The binder in this design run covers a surface of the Asp23/Gls24 family envelope stress response protein from a Tissierellia bacterium. That surface includes strands near the N-terminus, neighboring loops and one side of a helix rich in charged residues. All structures and binding effects described here are computed, and none has been measured.

The target sequence is: MSIELNNKYGSIVISPEIIAEVAMKATTQCYGVIGLTAKPAKSFAGLLKPIKGVGVIDSPDGITLDLYVIIQYGVNMVAVAENIMDSVRFQIEHQLSLPVRDVNVHIEQVRVSQ

The starting binder, a 120-residue nanobody, is: EVQLVESGGGLVQAGGSLRLSCAASGFLSDDSVTTWYRQAPGKEREWVAAIWRNGITRYADSVKGRFTISRDNSKNTVYLQMNSLKPEDTAVYYCNVRQRVGRWTSADYWGQGTQVTVSS

Here is the predicted structure of the unmutated complex.
Amino acid sequence: MSIELNNKYGSIVISPEIIAEVAMKATTQCYGVIGLTAKPAKSFAGLLKPIKGVGVIDSPDGITLDLYVIIQYGVNMVAVAENIMDSVRFQIEHQLSLPVRDVNVHIEQVRVSQ
Amino acid sequence: EVQLVESGGGLVQAGGSLRLSCAASGFLSDDSVTTWYRQAPGKEREWVAAIWRNGITRYADSVKGRFTISRDNSKNTVYLQMNSLKPEDTAVYYCNVRQRVGRWTSADYWGQGTQVTVSS
Repeated sequence: MSIELNNKYGSIVISPEIIAEVAMKATTQCYGVIGLTAKPAKSFAGLLKPIKGVGVIDSPDGITLDLYVIIQYGVNMVAVAENIMDSVRFQIEHQLSLPVRDVNVHIEQVRVSQ
Repeated sequence: EVQLVESGGGLVQAGGSLRLSCAASGFLSDDSVTTWYRQAPGKEREWVAAIWRNGITRYADSVKGRFTISRDNSKNTVYLQMNSLKPEDTAVYYCNVRQRVGRWTSADYWGQGTQVTVSS
């Protein structure tokens, strides 16, 4: 439910909703991304989905993010996915100081125009 | 390459204490995370405690208040102080380091484990 981090002063408790919001904002600001899909296709044990299109899996050595994206037609989709991975990892690690195990980008839709 | 050597395991009576060590050789990046896992016979491996390079620690509920993870950066060594040991703490304890080794690639390094046996 919540991610608890301990230091010598006490604990910091981070909700999955915050992690998902940072990831969502980083994703939607990437070139070539139209948005996140309203319905992720699947879930499995340990997966938290506090925002549609963003899955969060917590592990003691880091978090895993699953992002379900809508990509603009005509762009290099692999390059866009790689930029999403870089941007999301940077923002999570920089804003929350959380290690990121993986950022998985699922290209769910391609939109020809707005 | 990173190599990990666990030590400090042994036989101890319930209520006793042990201190495990995980000595790392090789390069540890600033993003590395060291995690202690344990595996009892017939059970799946489970995490116990983790420490990040910045000193943040995490604990499994079953060990909170009894176990303390710490790091000595000058020796590249992570410790697990285990107090108030119970028979259910009996397991092989493994040290793991996970760190980024490429732009999108991380590596996991594992020690060979150290046995902890808690007798009633």

Residues are numbered sequentially along each chain, not by an antibody scheme. Every mutation is in the binder, and each variant is compared with the parent sequence, meaning the best design so far.

We begin with T35->G + Y59->E. Binder T35, in CDR1, rests against target P60, while Y59, in CDR2, only grazes target N6. The variant's predicted engagement with the target fades sharply. No reliable pose emerges. Glycine may leave a gap beside the proline, and glutamate adds charge near an acidic region.

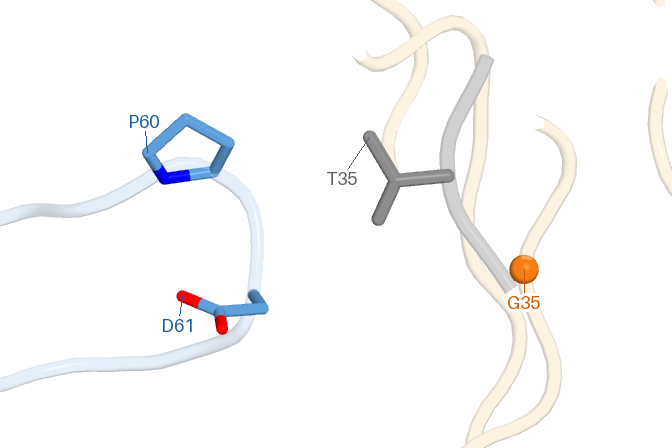
T35->G is shown near target P60 and D61, with the old side chain in gray, the new residue in orange and target residues in blue. These views use one predicted model apiece and draw its polar contacts as dashes; the text goes by what most predictions agree on, which may be fewer bonds.

In V33->S + A50->G + R100->L, the original residues contact target D61, P60 and R89, respectively, and R100, in CDR3, also forms a salt bridge with target E93. With these mutations in place, the binder is expected to bind much worse. Its position becomes uncertain, perhaps because nonpolar surface and a charge pair disappear together.

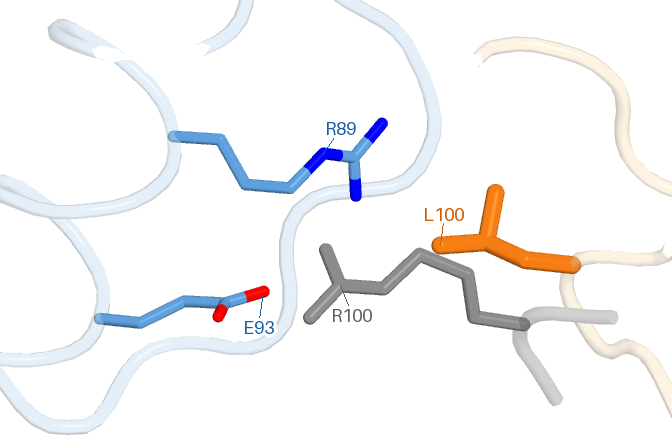
R100->L is shown with target R89 and E93.

N96->R + R100->D + W104->K alters CDR3. Binder N96 has no persistent contact, R100 pairs with target E93, and W104 lies across target E82, M85 and D86, hydrogen-bonding to the last. This variant is predicted to underperform the parent sequence. It has no dependable pose. Aspartate could repel target E93, and lysine lacks tryptophan's broad packing face.

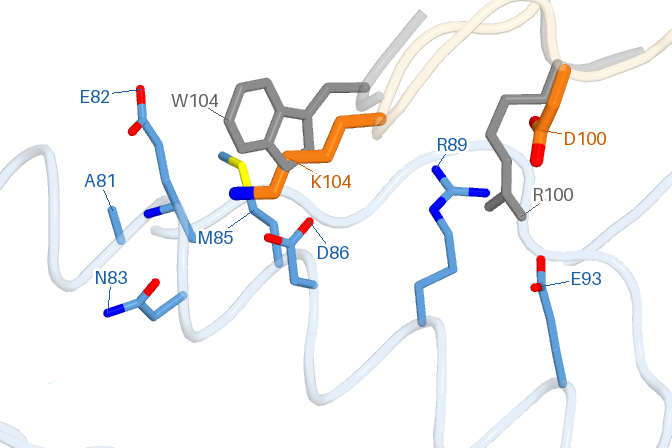
W104->K and R100->D are laid onto the parent pose beside target E82, M85, D86, R89 and E93.

Next comes I56->L + T57->S + R100->Y. In CDR2, I56 touches target L5 and the backbone of T57 hydrogen-bonds to target N6, while R100 lies along target R89. Together these produce no appreciable net change in predicted binding, so the parent sequence stays. L56 and S57 preserve the strand contacts. Y100 gives up the salt bridge but packs against target R89 and hydrogen-bonds to it and to the backbone of target V100, which may compensate.

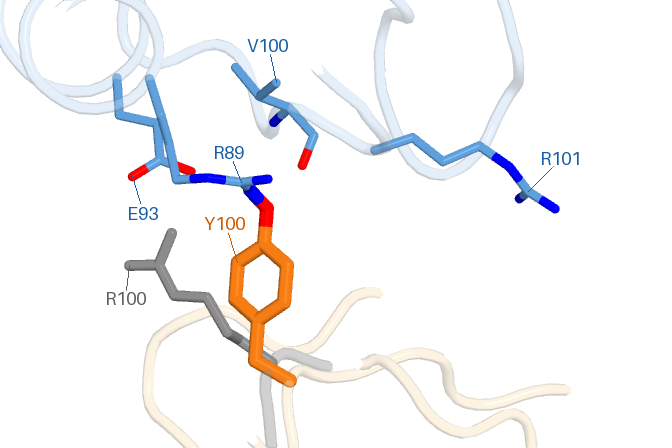
R100->Y is shown among target R89, E93, V100 and R101.

V33->Y + R98->D replaces a valine touching target D61 and a CDR3 arginine that lies against target R101 and forms a salt bridge with target D102. Predicted affinity is far lower. The complex cannot be modelled with confidence. Aspartate would face a like charge in target D102, and tyrosine may crowd the loop.

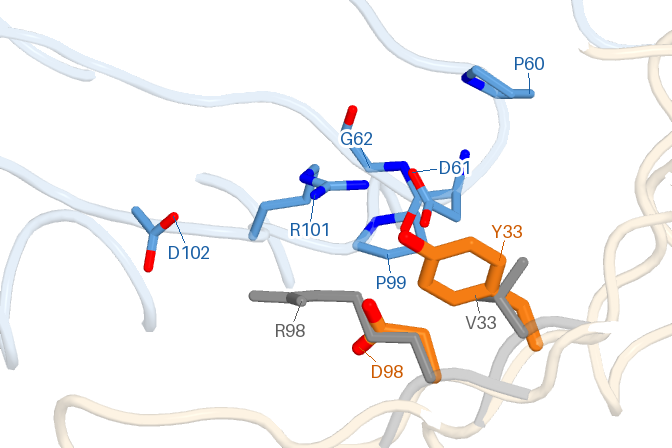
R98->D and V33->Y are laid onto the parent pose near target P60, D61, R101 and D102.

R98->E + R100->E changes the arginines paired with target D102 and E93. The mutations are expected to destabilize the complex greatly. No settled pose is found. Although target R89 and R101 are nearby, the acidic partners seem to matter more to the charge preference here.

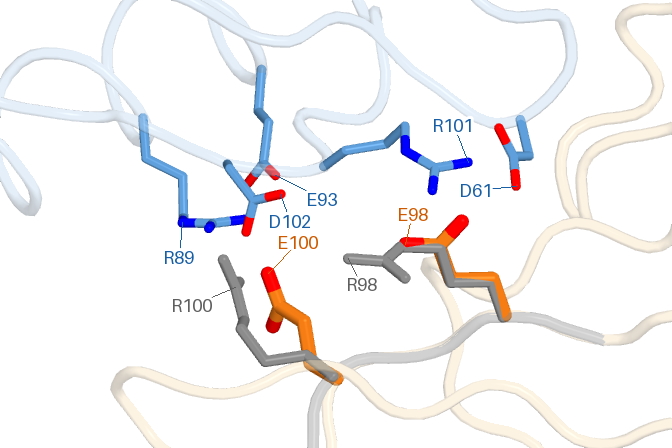
R98->E and R100->E are laid onto the parent pose with target R89, E93, R101 and D102.

T35->V + R98->D acts on the threonine against target P60 and the arginine paired with target D102. Modelled engagement weakens a great deal. Again the binder has no clear placement. Valine is about the size of threonine, so suspicion falls on the charge reversal.

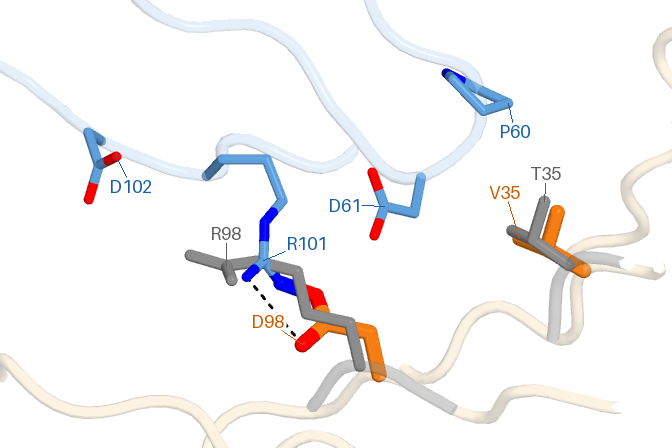
R98->D and T35->V are shown with target P60, D61, R101 and D102.

T35->V + W104->H combines the same change beside target P60 with replacement of the tryptophan covering target E82, M85 and D86. The binder is predicted to bind better, and this variant becomes the parent sequence. V35 touches both target P60 and D61, whereas H104 retains only the contact with target M85. Exchanging a hydroxyl for a methyl may suit the proline, but neither mutation can be credited alone. The tolerance of valine also points to R98->D as the previous variant's problem.

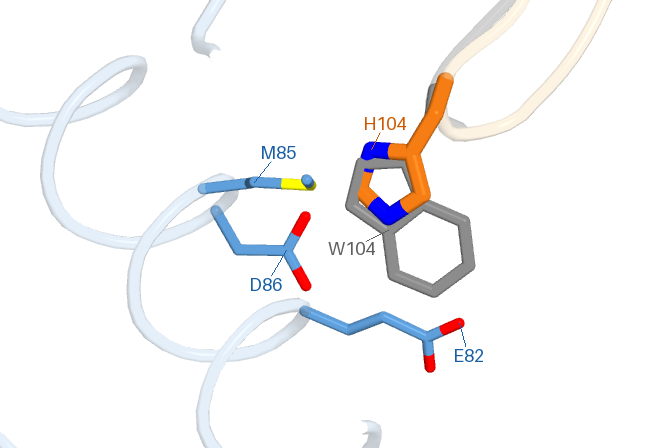
W104->H is shown beside target E82, M85 and D86.

Consider I56->G + R58->L + H104->F. Binder I56 and R58 both touch target L5, and H104 touches target M85. R58 also forms a salt bridge with target D58 and hydrogen-bonds to the backbone of target S59. The variant is predicted to fall far short of the parent sequence. No trustworthy pose remains, probably because glycine removes packing and leucine cannot supply arginine's polar interactions.

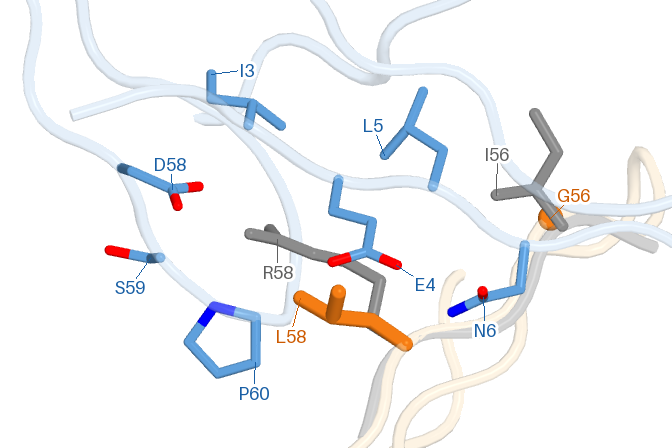
R58->L and I56->G are laid onto the parent pose near target E4, L5, D58, S59 and P60.

In T57->D + Y59->F, both original residues border target N6, the threonine through backbone hydrogen bonds and the tyrosine only lightly. The pair produces a predicted gain in binding and is carried forward. D57 keeps the backbone bonds and adds one from its side chain to target N6, whose amide is a natural donor for a carboxylate. F59 remains peripheral. Binder W52 gains contact with target D61, while V35 and A50 lose theirs with target P60.

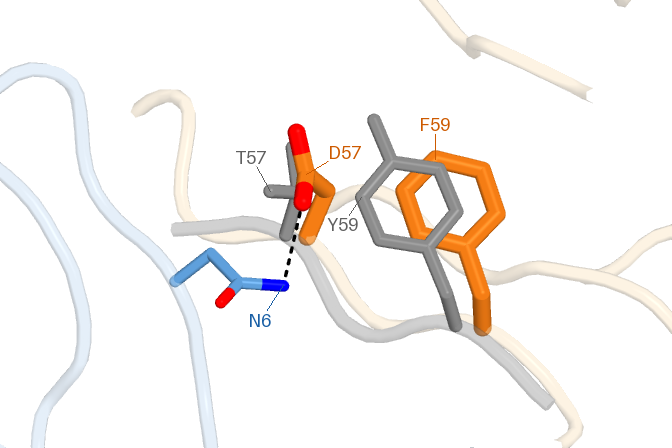
T57->D and Y59->F are shown with target N6.

S29->T + F59->Y changes a CDR1 serine with no lasting target contact and the phenylalanine that skims target N6. Predicted affinity is similar, and the parent sequence is kept. Neither residue gains a contact. The hydroxyl at binder position 59 seems unimportant, suggesting that D57 accounts for the preceding gain.

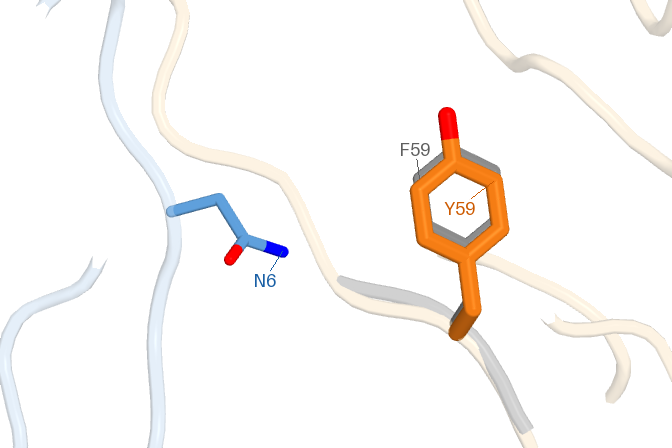
F59->Y is shown beside target N6.

In S29->T + I56->L + S106->A, only the isoleucine has a steady partner, target L5. The combination is expected to stabilize the complex, and it becomes the parent sequence. L56 reaches target N7 as well as L5, while T29 and A106 make no sustained contact. Leucine's branching farther from the backbone may improve the fit, although the earlier variant containing it showed neither this contact nor a gain.

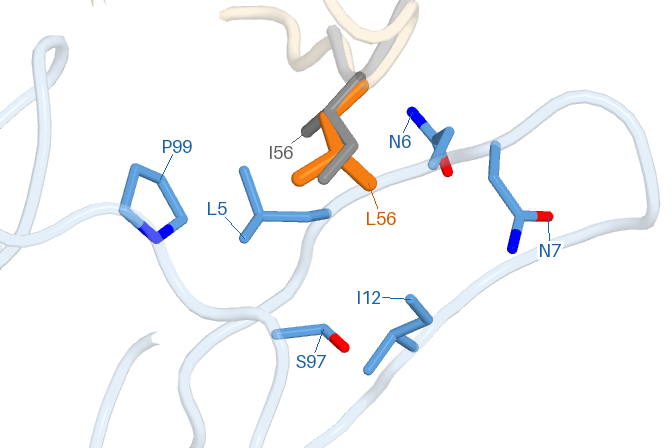
I56->L is shown with target L5, N6, N7 and I12.

L56->F + D57->T replaces the leucine against target L5 and N7 and the aspartate bonded to target N6. Engagement with the target is predicted to decline. F56 extends to target I12, but T57 keeps only the backbone bonds. Loss of the side-chain hydrogen bond may outweigh the added packing, or the ring may fit less well.

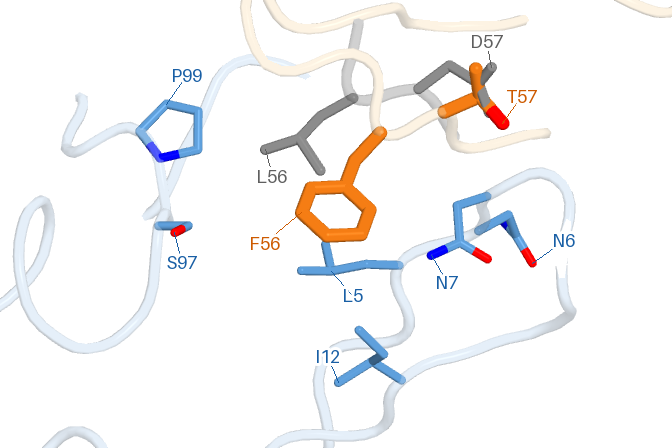
L56->F and D57->T are shown with target L5, N6, N7 and I12.

V35->Y + R98->D alters the valine touching target D61 and the arginine that meets target R101 and D102. This binder is expected to bind far more weakly. Its pose is unresolved, as with every acidic replacement of R98, and the bulky tyrosine may add a clash.

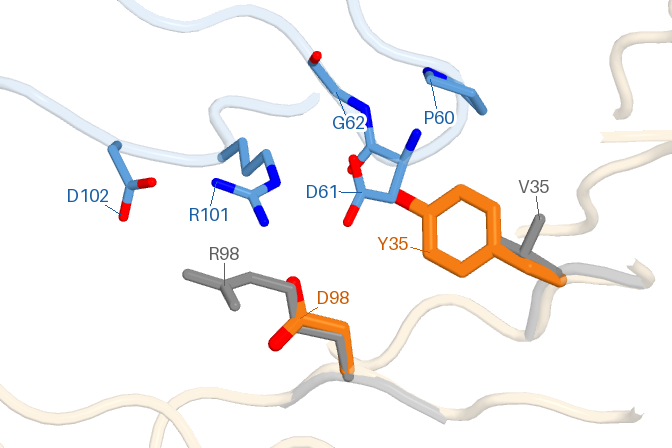
V35->Y and R98->D are laid onto the parent pose near target P60, D61, R101 and D102.

V33->I + R100->T changes residues that rest on target D61 and R89, respectively. The variant is predicted to perform far below the parent sequence. I33 adds contact with target P99, but T100 has no steady partner. Threonine may be too short to reach target R89 as arginine and tyrosine do, though an effect of isoleucine cannot be excluded.

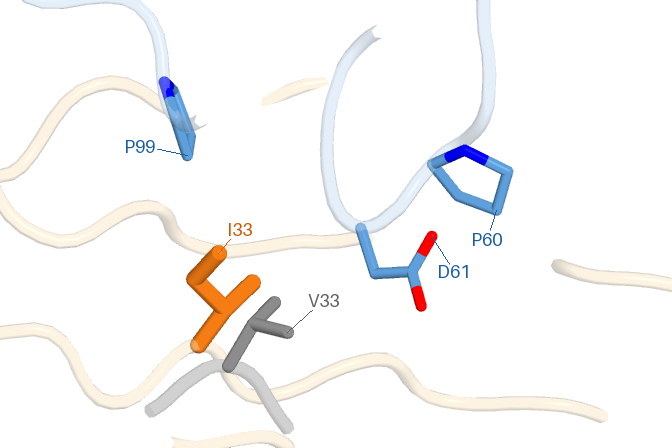
V33->I is shown with target P60, D61 and P99.

In R58->L + R100->W, binder R58 starts out against target L5 and P60, paired with target D58 and bonded to the backbone of target E4 and S59. Binder R100 contacts target R89. The mutations produce a large predicted loss in binding. No convincing pose is obtained. Removing the polar network of R58 could suffice, so tryptophan's own effect is unclear.

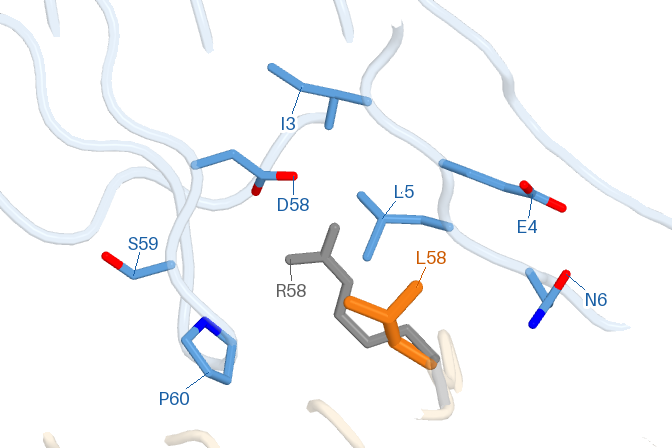
R58->L is laid onto the parent pose among target E4, L5, D58, S59 and P60.

L56->G + D57->Y + R103->F replaces the residues against target L5, N6 and N7, along with a CDR3 arginine that forms salt bridges with target E82 and D86 and a hydrogen bond with target N83. Predicted affinity is much lower. G56 scarcely reaches the strand, Y57 keeps the backbone bonds and lies against target N6 and N7, and F103 merely rests on target D86. The aromatic contacts apparently cannot replace the lost leucine packing and polar bonds.

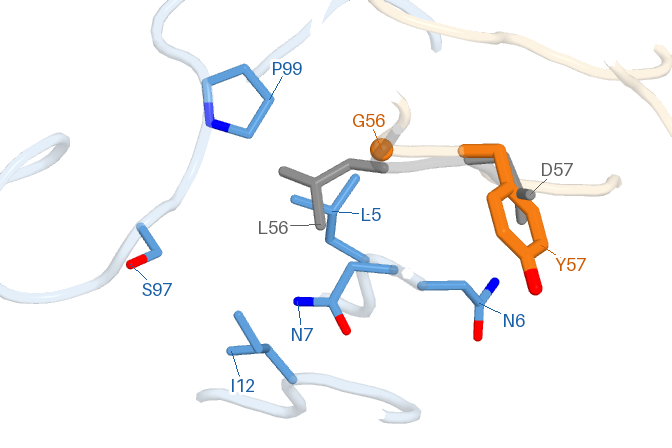
D57->Y and L56->G are shown with target L5, N6 and N7.

The best design overall carries S29->T + T35->V + I56->L + T57->D + Y59->F + W104->H + S106->A. It is predicted to bind far better than the starting nanobody, with a confidently modelled interface.

Its sequence is: EVQLVESGGGLVQAGGSLRLSCAASGFLTDDSVTVWYRQAPGKEREWVAAIWRNGLDRFADSVKGRFTISRDNSKNTVYLQMNSLKPEDTAVYYCNVRQRVGRHTAADYWGQGTQVTVSS

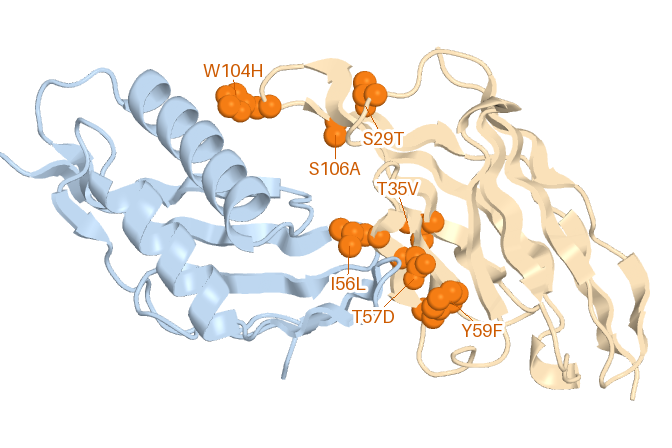
The final complex is shown with the target in pale blue, the binder in pale orange and the side chains that differ from the start as orange spheres.

For this target, the predictions favor a CDR2 that fits closely along the N-terminal strand, with leucine at binder position 56 against target L5 and N7, and aspartate at 57 hydrogen-bonding to target N6. Around target P60 and D61, they favor compact valines at binder positions 33 and 35, alongside the untested W47 and W52. Histidine at binder position 104 is sufficient against target E82 and M85.

The predictions also favor keeping arginines opposite the target's acids: binder R58 at target D58, R98 at target D102, and R103 at target E82 and D86. Binder position 100 appears to need a long side chain that reaches target R89, such as arginine or tyrosine. The choices to avoid are acids at binder positions 98 and 100, leucine at 58, glycine at packing positions and tyrosine at 33 or 35. Because every variant carries several mutations, each of these preferences remains an inference.